The target is a MoaD/ThiS family protein from a Candidatus Lokiarchaeota archaeon, possibly a single domain of the full protein. Its binding site spans a face of β-strands, a neighbouring helix and several loops, including the glycine-rich tail.

The target sequence is: MNIHTDPINSIRRLDMPKVRMKLLNMFRIDLGKKEVEYEGETMRDIISQFVEEHKDKIKPKLLDDGLLREENIILLNGRDIKYLDEYDTKVKEGDEIHLSIALGGG

The starting design is a helical minibinder of 89 residues: SEEERARRRRRRQREKLIEEIDDYIEDPEYKEKVRKLARRAFRIARKFSEEDRQVIYVLLKSLVRAAKYMSEEEKEQALKIIEEVIEEQ

Backbone model:
């Protein structure tokens, strides 16, 4: 085992799916980025990392307890997670997520 | 068949989106810009996978519903973002 690498971090990264998140609409505008990348097993893992990293640039009204409010649109490979298991939805290596705002009414 | 059901769903989605443009966007100039972009996007998306078509539909729908909360600069940037996404597909 290589002493200079953190074996736990290395094993964790090798075992965890890597997904791309494409930012759409206000998220792309506010963050100034087209795409970000994270590793995790569930949508919760991915979105919580996204929020933690970028919370200073995300409008507070879009946030809910370290995640995004359900009014936002989160697509996994073109499917809205509202029709899957929402934040418990499992992700796979190479999955593509699209994130967009869909706030309606006041 | 599944293919026929998918075509009917896509037609209903396009029809609903056009109705929503008229309902949710009051400014006539911006309304026309969004209509033109939607027509172009649907035409180009015929070449896309079903997954990519759904991304385009959701992107347009979310713009239409969010437009009244956007500044003039944000509205223009949102149109550009949709064009970029079409090119990325």
């Amino acid at each position: 085992m290589n002493i200079h690498t953190d074996p736990i971090n290395s094993i964790r990264r090798l075992d965890m799916p890597k997904v791309r998140m494409k930012l759409l609409n206000m998220f792309r505008i506010d963050l100034g980025k087209k795409e970000v990348e994270y590793e995790g097993e569930t949508m919760r893992d991915i979105i919580s990392q996204f929020v933690e990293e970028h919370k200073d640039k995300i409008k507070p009204k879009l946030l809910d307890d370290g995640l995004l409010r359900e009014e936002n649109i989160i697509l996994l490979n073109g499917r809205d997670i509202k029709y899957l298991d929402e934040y418990d939805t499992k992700v796979k290596e190479g999955d593509e997520i699209h994130l967009s705002i869909a706030l309606g009414g006041g | 068949s599944e293919e026929e059901r998918a075509r009917r769903r896509r037609r209903r989605q396009r029809e609903k989106l056009i109705e929503e443009i008229d309902d949710y966007i009051e400014d006539p100039e911006y309304k026309e810009k969004v209509r033109k972009l939607a027509r172009r996007a649907f035409r180009i998306a015929r070449k896309f996978s079903e997954e990519d078509r759904q991304v385009i539909y959701v992107l347009l729908k979310s713009l239409v519903r969010a437009a009244k909360y956007m500044s003039e600069e944000e509205k223009e940037q949102a149109l550009k973002i949709i064009e970029e996404v079409i090119e990325e597909q």

The binder meets the target mainly through its third and fourth helices. Helix 3 lies across the strands and reaches the tail, while helix 4 runs beside the target's helix. All structures and outcomes here are computed, and changes in binding reflect how a model rates each predicted interface, with nothing measured. Each candidate is compared with the baseline, the best design up to that point, and every replacement is made in the binder.

The first candidate combines Q54S in helix 3 with E88H in helix 4. Q54 grazes the target's G78, and E88 lightly touches its K22 and K34. The pair lowers predicted affinity, and the model cannot place the variant with confidence. Losing a negative charge near lysines may contribute, although the two effects cannot be separated.

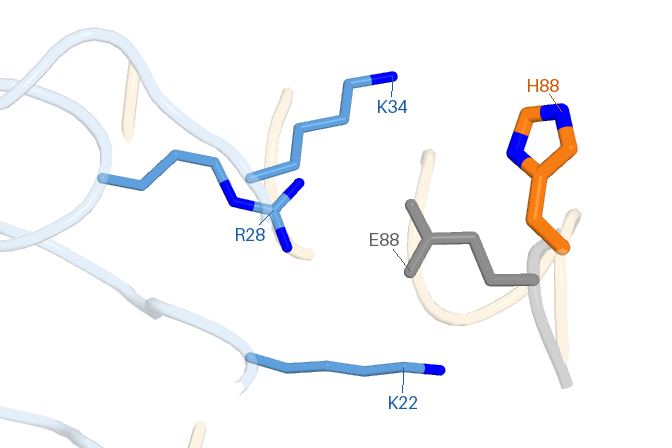
E88H beside target K22, R28 and K34, with the old side chain gray, the new one orange and the target's residues blue. Each close-up shows one of several predicted models, with close polar atoms joined by dashes; the discussion ignores those that don't recur across predictions.

V85I enlarges a helix 4 residue that sits at the edge of contact with the target's L24 and R28. If we introduce it, we see looser predicted binding and no reliable pose. The extra methylene may crowd this spot, though such light contacts explain little.

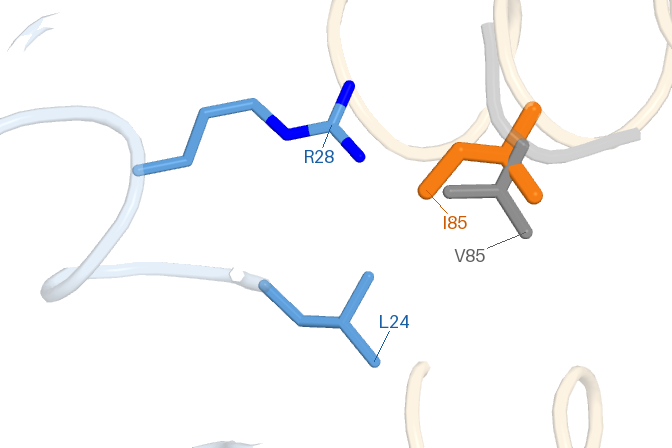
V85I with target L24 and R28.

The next candidate carries E51Q, L59R and Q77M. The original residues rest against the target's N77, L24 and I29, respectively. The computed call is worse, with the binder's position uncertain. A long, charged arginine seems a poor partner for L24, but any of the three could be responsible.

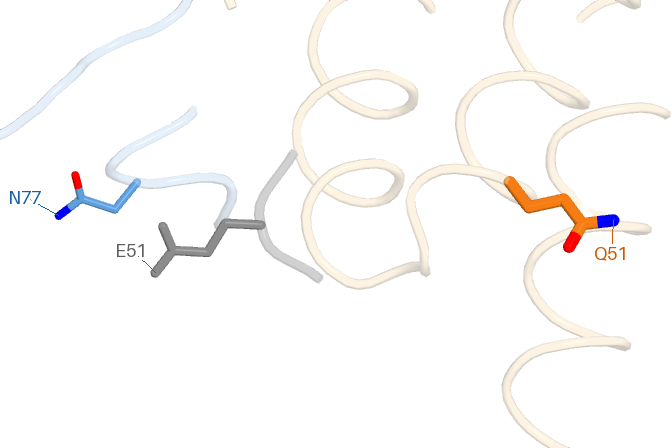
E51Q with target N77.

Another combination joins E51Q to A66Q and A78N. E51 lies against the target's N77, A66 in helix 3 has no consistent partner, and A78 in helix 4 just reaches the target's I29. Together they raise predicted affinity. Q51 stays against N77, Q66 forms a hydrogen bond to the backbone of target A102, and N78 forms one to target N25. Binder E74 also no longer sits close to the like-charged target D30. The longer amides plausibly reach polar partners that alanine cannot, though the credit belongs to the set. All three replacements enter the baseline.

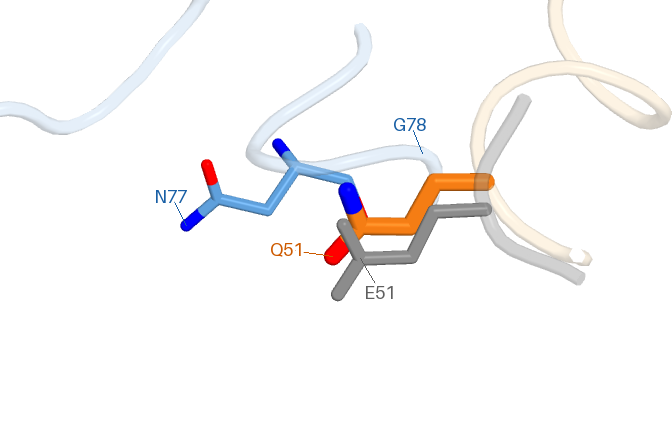
E51Q with target N77 and G78.

V58T and S62P alter the middle of helix 3. V58 packs against the target's I73 and L75, while S62 hydrogen-bonds to its S100 and the backbone of I101. With both introduced, modelled binding is much looser and no dependable pose emerges. Threonine brings a hydroxyl to a hydrophobic patch, and proline removes the serine hydroxyl and tends to distort helices, so either could be costly.

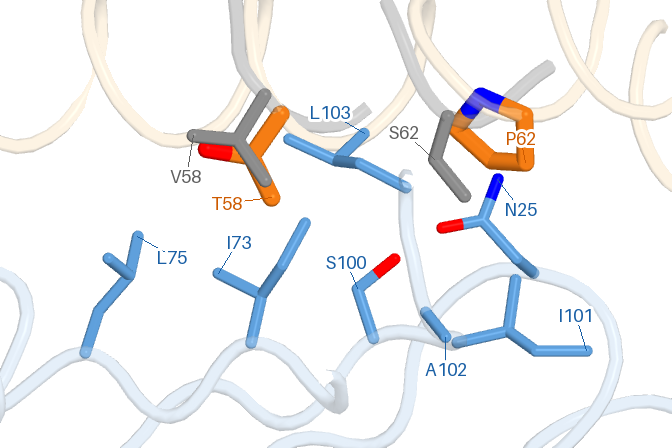
S62P and V58T with target N25, I73, L75, S100 and I101.

V58A, S62D and Q66A revisit those two positions and add the glutamine bonded to the target's A102 backbone. The prediction comes out worse, without a trustworthy placement. The alanines probably give up packing and hydrogen bonding, while aspartate, unlike serine, cannot donate a hydrogen bond to a backbone carbonyl.

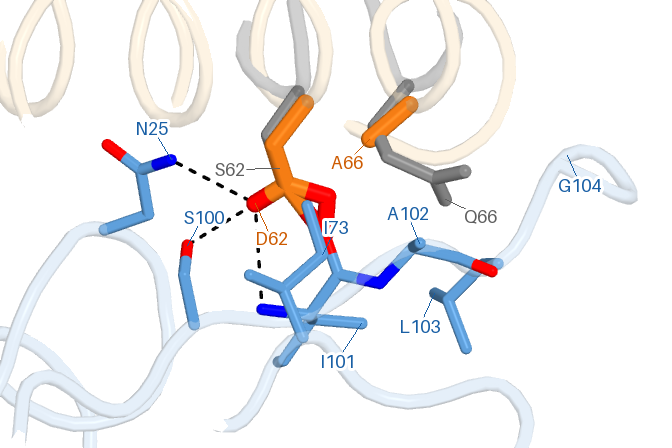
S62D and Q66A with target S100, I101, A102 and L103.

L59W is paired with E84K. L59 now only brushes the target's L24 and N25, and E84 in helix 4 forms a salt bridge with its R28. These replacements sharply lower predicted affinity and leave the pose unresolved. Tryptophan may be too bulky here, and lysine would set a positive charge against the arginine.

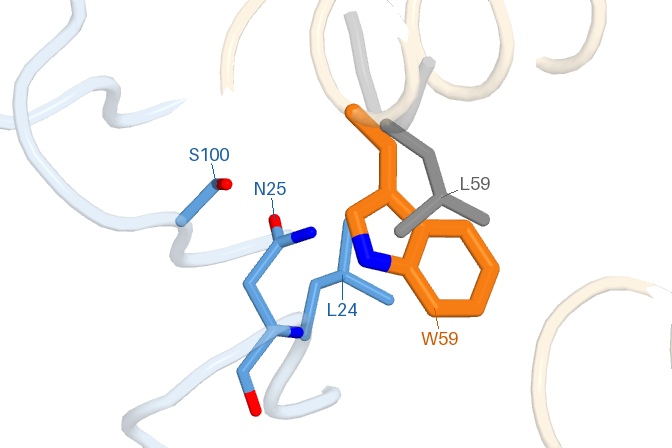
L59W with target L24, N25 and S100.

E84D, made alone, shortens that salt-bridging side chain while keeping its charge. What we see is looser predicted binding, with no secure pose. Charge by itself appears insufficient, and glutamate's extra length may be needed to meet the target's R28.

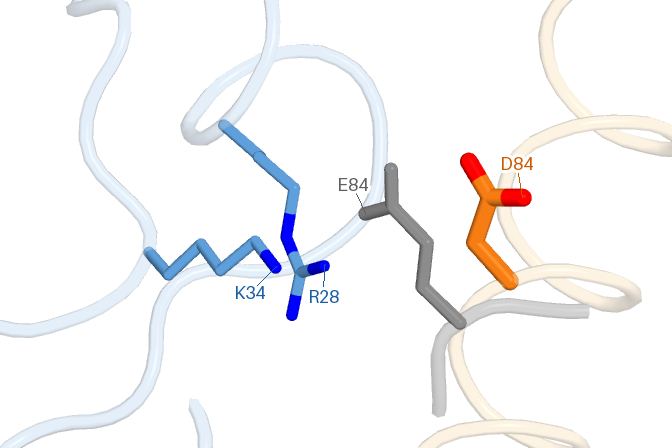
E84D with target R28 and K34.

K61M and E84W replace a helix 3 lysine lying against the target's L103 and, again, the partner of R28. The computed verdict is far worse, and the complex is uncertain. Tryptophan cannot form the salt bridge, which offers a likely reason, although methionine's share is unknown.

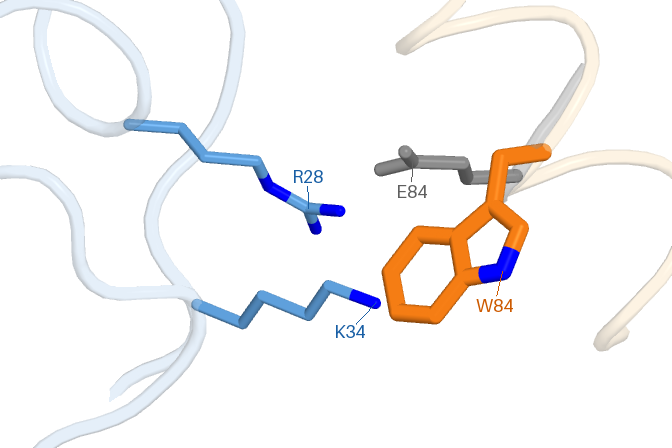
E84W with target R28 and K34.

V55L changes a helix 3 residue that packs against H98 on the target's strands. It greatly lowers predicted affinity, and the model finds no convincing placement. Both side chains are hydrophobic, so shape is the likelier cause: leucine reaches farther and may hold the helix off the sheet.

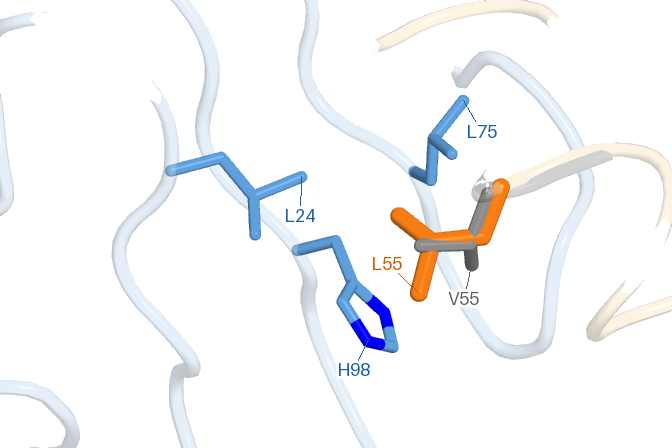
V55L with target L24, L75 and H98.

V58I comes with I81D. V58 rests on the target's I73 and L75, and I81 in helix 4 on its N25, R28 and I29. If we introduce both, modelled binding loosens and the pose becomes doubtful. Aspartate might attract R28, but it sacrifices nonpolar contact with I29, and the larger residue at 58 may also fit less well.

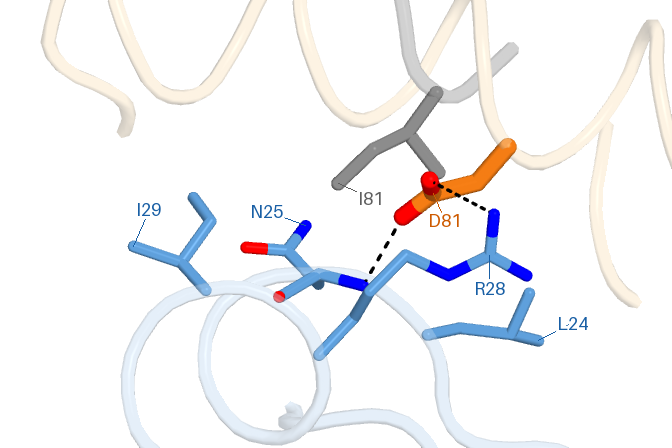
I81D with target L24, N25, R28 and I29.

The following candidate contains Q54F, S62E and E88Q. Q54 skims the target's L75 and G78, S62 bonds to its S100 and I101, and E88 in this baseline forms a salt bridge with its R28. The predicted call is far worse, with no reliable arrangement. Added bulk along helix 3, the loss of the serine hydroxyl and the loss of a charge pair are all possible causes.

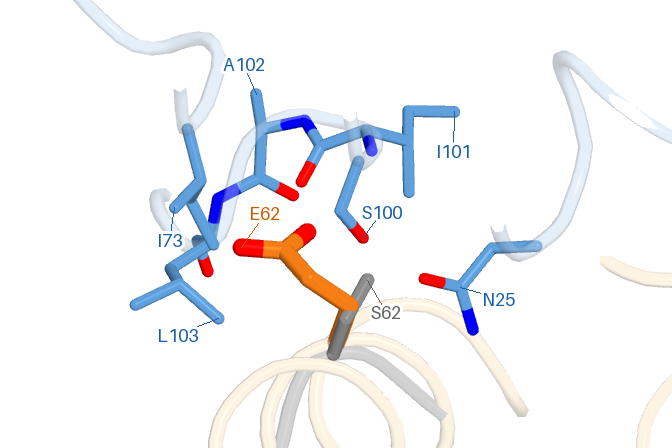
S62E with target N25, I73, S100 and I101.

I81V trims a methylene from the residue packed against the target's N25, R28 and I29. This raises predicted affinity. V81 keeps R28 and I29 but leaves N25, and binder N78 loses its hydrogen bond to N25. The contacts alone do not explain the gain, though a smaller hydrophobic residue may let helix 4 sit more comfortably. V81 is carried forward.

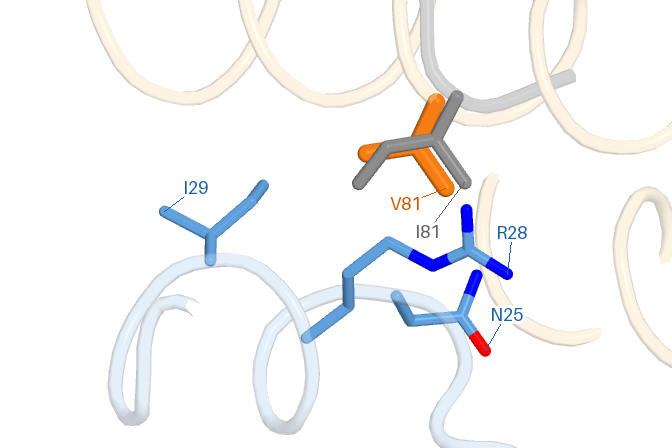
I81V with target N25, R28 and I29.

L59T and K61L both lie in helix 3, where L59 makes marginal contact with the target's L24 and N25, and K61 leans on its L103. With the two in place, we see much tighter predicted binding. T59 hydrogen-bonds to N25 through both side chain and backbone, whereas L61 only grazes the target's I73. Binder N78 regains its bond to N25, binder D52 is no longer close to the like-charged target E96, and Q66 loses a bond to the backbone of target G104. A small hydroxyl-bearing residue seems well matched to N25, but neither replacement is tested alone. Both join the baseline.

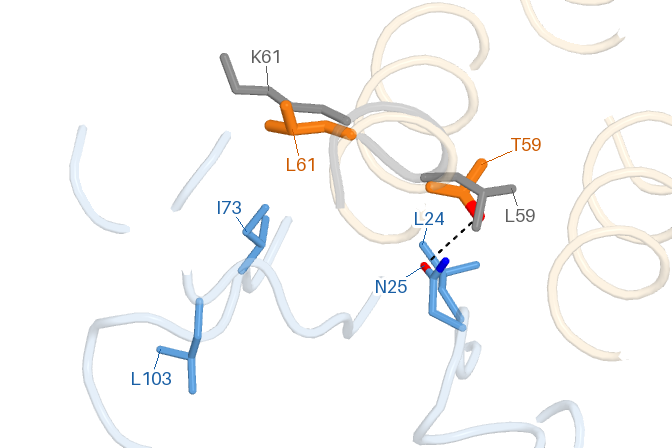
L59T and K61L with target L24, N25, I73 and L103.

Y69W acts at the end of helix 3, where the tyrosine packs against the target's G105 and hydrogen-bonds to its backbone. The modelled result is far worse, and no firm pose is found. The larger ring, which lacks the hydroxyl, may be unable to engage the tail in the same way.

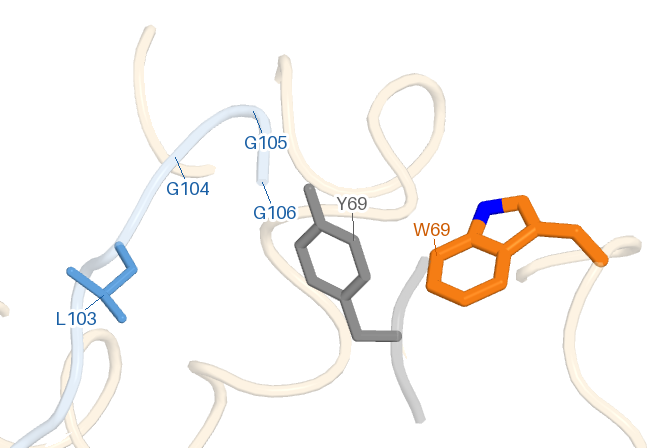
Y69W with target L103, G104, G105 and G106.

Q54T, N78M and V81M are introduced together. Q54 is in faint contact with the target's L75 and G78, N78 bonds to its N25, and V81 packs against its R28 and I29. The combination strongly lowers predicted affinity and leaves the placement in doubt. Methionine cannot reproduce the amide's hydrogen bonding at 78 and adds length at 81, where trimming helped, though the individual costs are unknown.

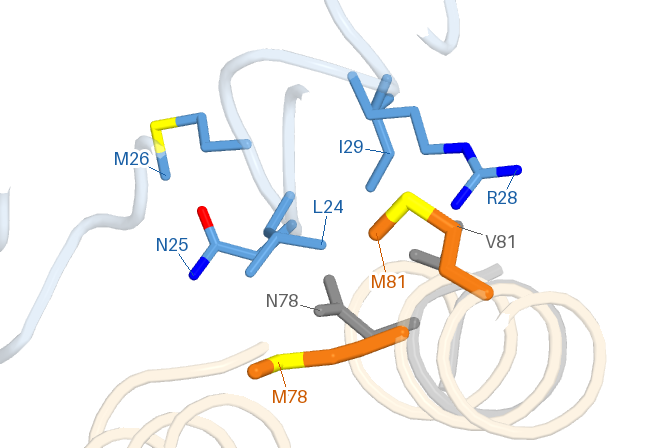
V81M and N78M with target N25, M26, R28 and I29.

Q66I replaces a glutamine that now packs against the target's I101 and L103 and hydrogen-bonds to the L103 backbone. If we introduce it, predicted binding becomes much looser. I66 still packs against I101 and also touches A102, but the hydrogen bond is gone. An unfavourable approach of binder E74 to target D30, present again in the baseline, disappears without rescuing the design. This stretch of exposed backbone apparently calls for a polar partner.

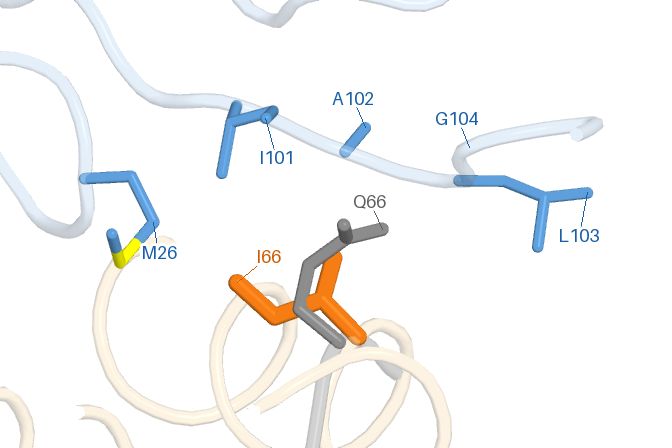
Q66I with target I101, A102, L103 and G104.

V81I and E84Q change neighbouring turns of helix 4, where V81 touches the target's R28 and I29, and E84 pairs with R28. The computed call is far worse, without a credible pose. The candidate reverses an earlier gain and neutralises the salt bridge, and both probably contribute.

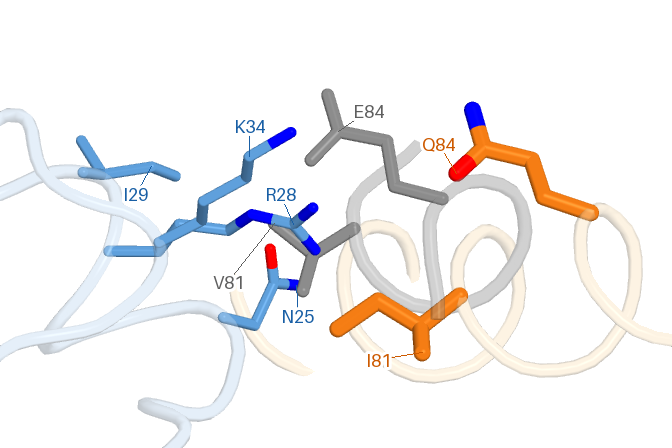
V81I and E84Q with target N25, R28, I29 and K34.

D23E lengthens an acidic residue in helix 1 that has no persistent contact with the target. It raises predicted affinity. E23 makes no steady contact either, but binder M70 now packs against the target's M26, and binder N78 against its N25 and I29. Any effect is presumably indirect, perhaps through glutamate's greater preference for helices, and the contacts do not establish a cause. E23 is retained.

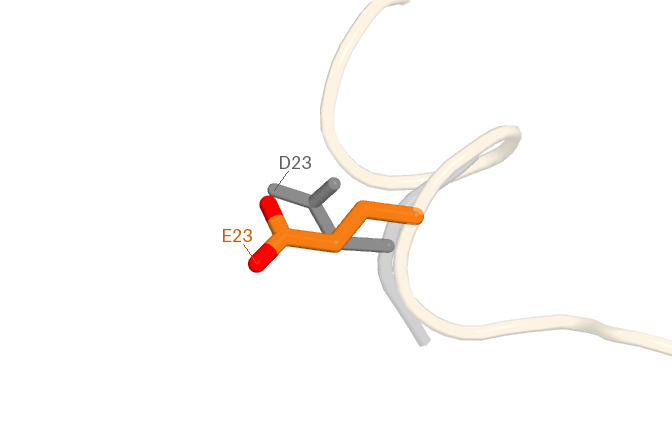
D23E, with no target residue near enough to be drawn.

This candidate is the best design overall. It carries D23E, E51Q, L59T, K61L, A66Q, A78N and I81V, and its confidently modelled interface is predicted to bind far better than that of the starting design.

Its sequence is: SEEERARRRRRRQREKLIEEIDEYIEDPEYKEKVRKLARRAFRIARKFSEQDRQVIYVTLLSLVRQAKYMSEEEKEQNLKVIEEVIEEQ

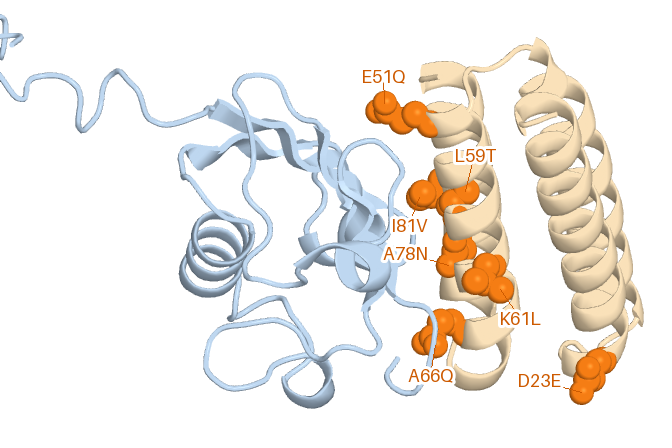
The whole final complex, with the target pale blue, the binder pale orange and the side chains that differ from the start as orange spheres.

Taken together, the predictions favour a binder that combines compact hydrophobic residues with well-placed neutral polar ones. Valine suits binder position 55, against the target's L24 and H98, position 81, against R28 and I29, and position 85, against L24. At each, a direct comparison favours it over a slightly larger side chain. V58, against the target's I73 and L75, fits the same pattern, although it is only varied in combinations.

The favoured polar contacts centre on the target's N25, met by binder T59 and N78, and on the stretch from S100 into the tail, met by binder S62 and Q66. At the other end of helix 3, Q51 hydrogen-bonds to the target's E96. Of these positions, only 66 is tested alone, and there glutamine is strongly preferred to isoleucine. Tyrosine is likewise preferred to tryptophan at 69, even though Y69 is not among the final design's steady contacts. The target's R28 is best served by glutamates at binder positions 84 and 88, with the clearest evidence at 84, where even aspartate falls short.

The predictions argue against adding bulk at the closely packed positions, exchanging hydrogen-bonding side chains for hydrophobic ones, putting proline or an acid at 62, and shortening, neutralising or reversing the charged side chain that faces R28.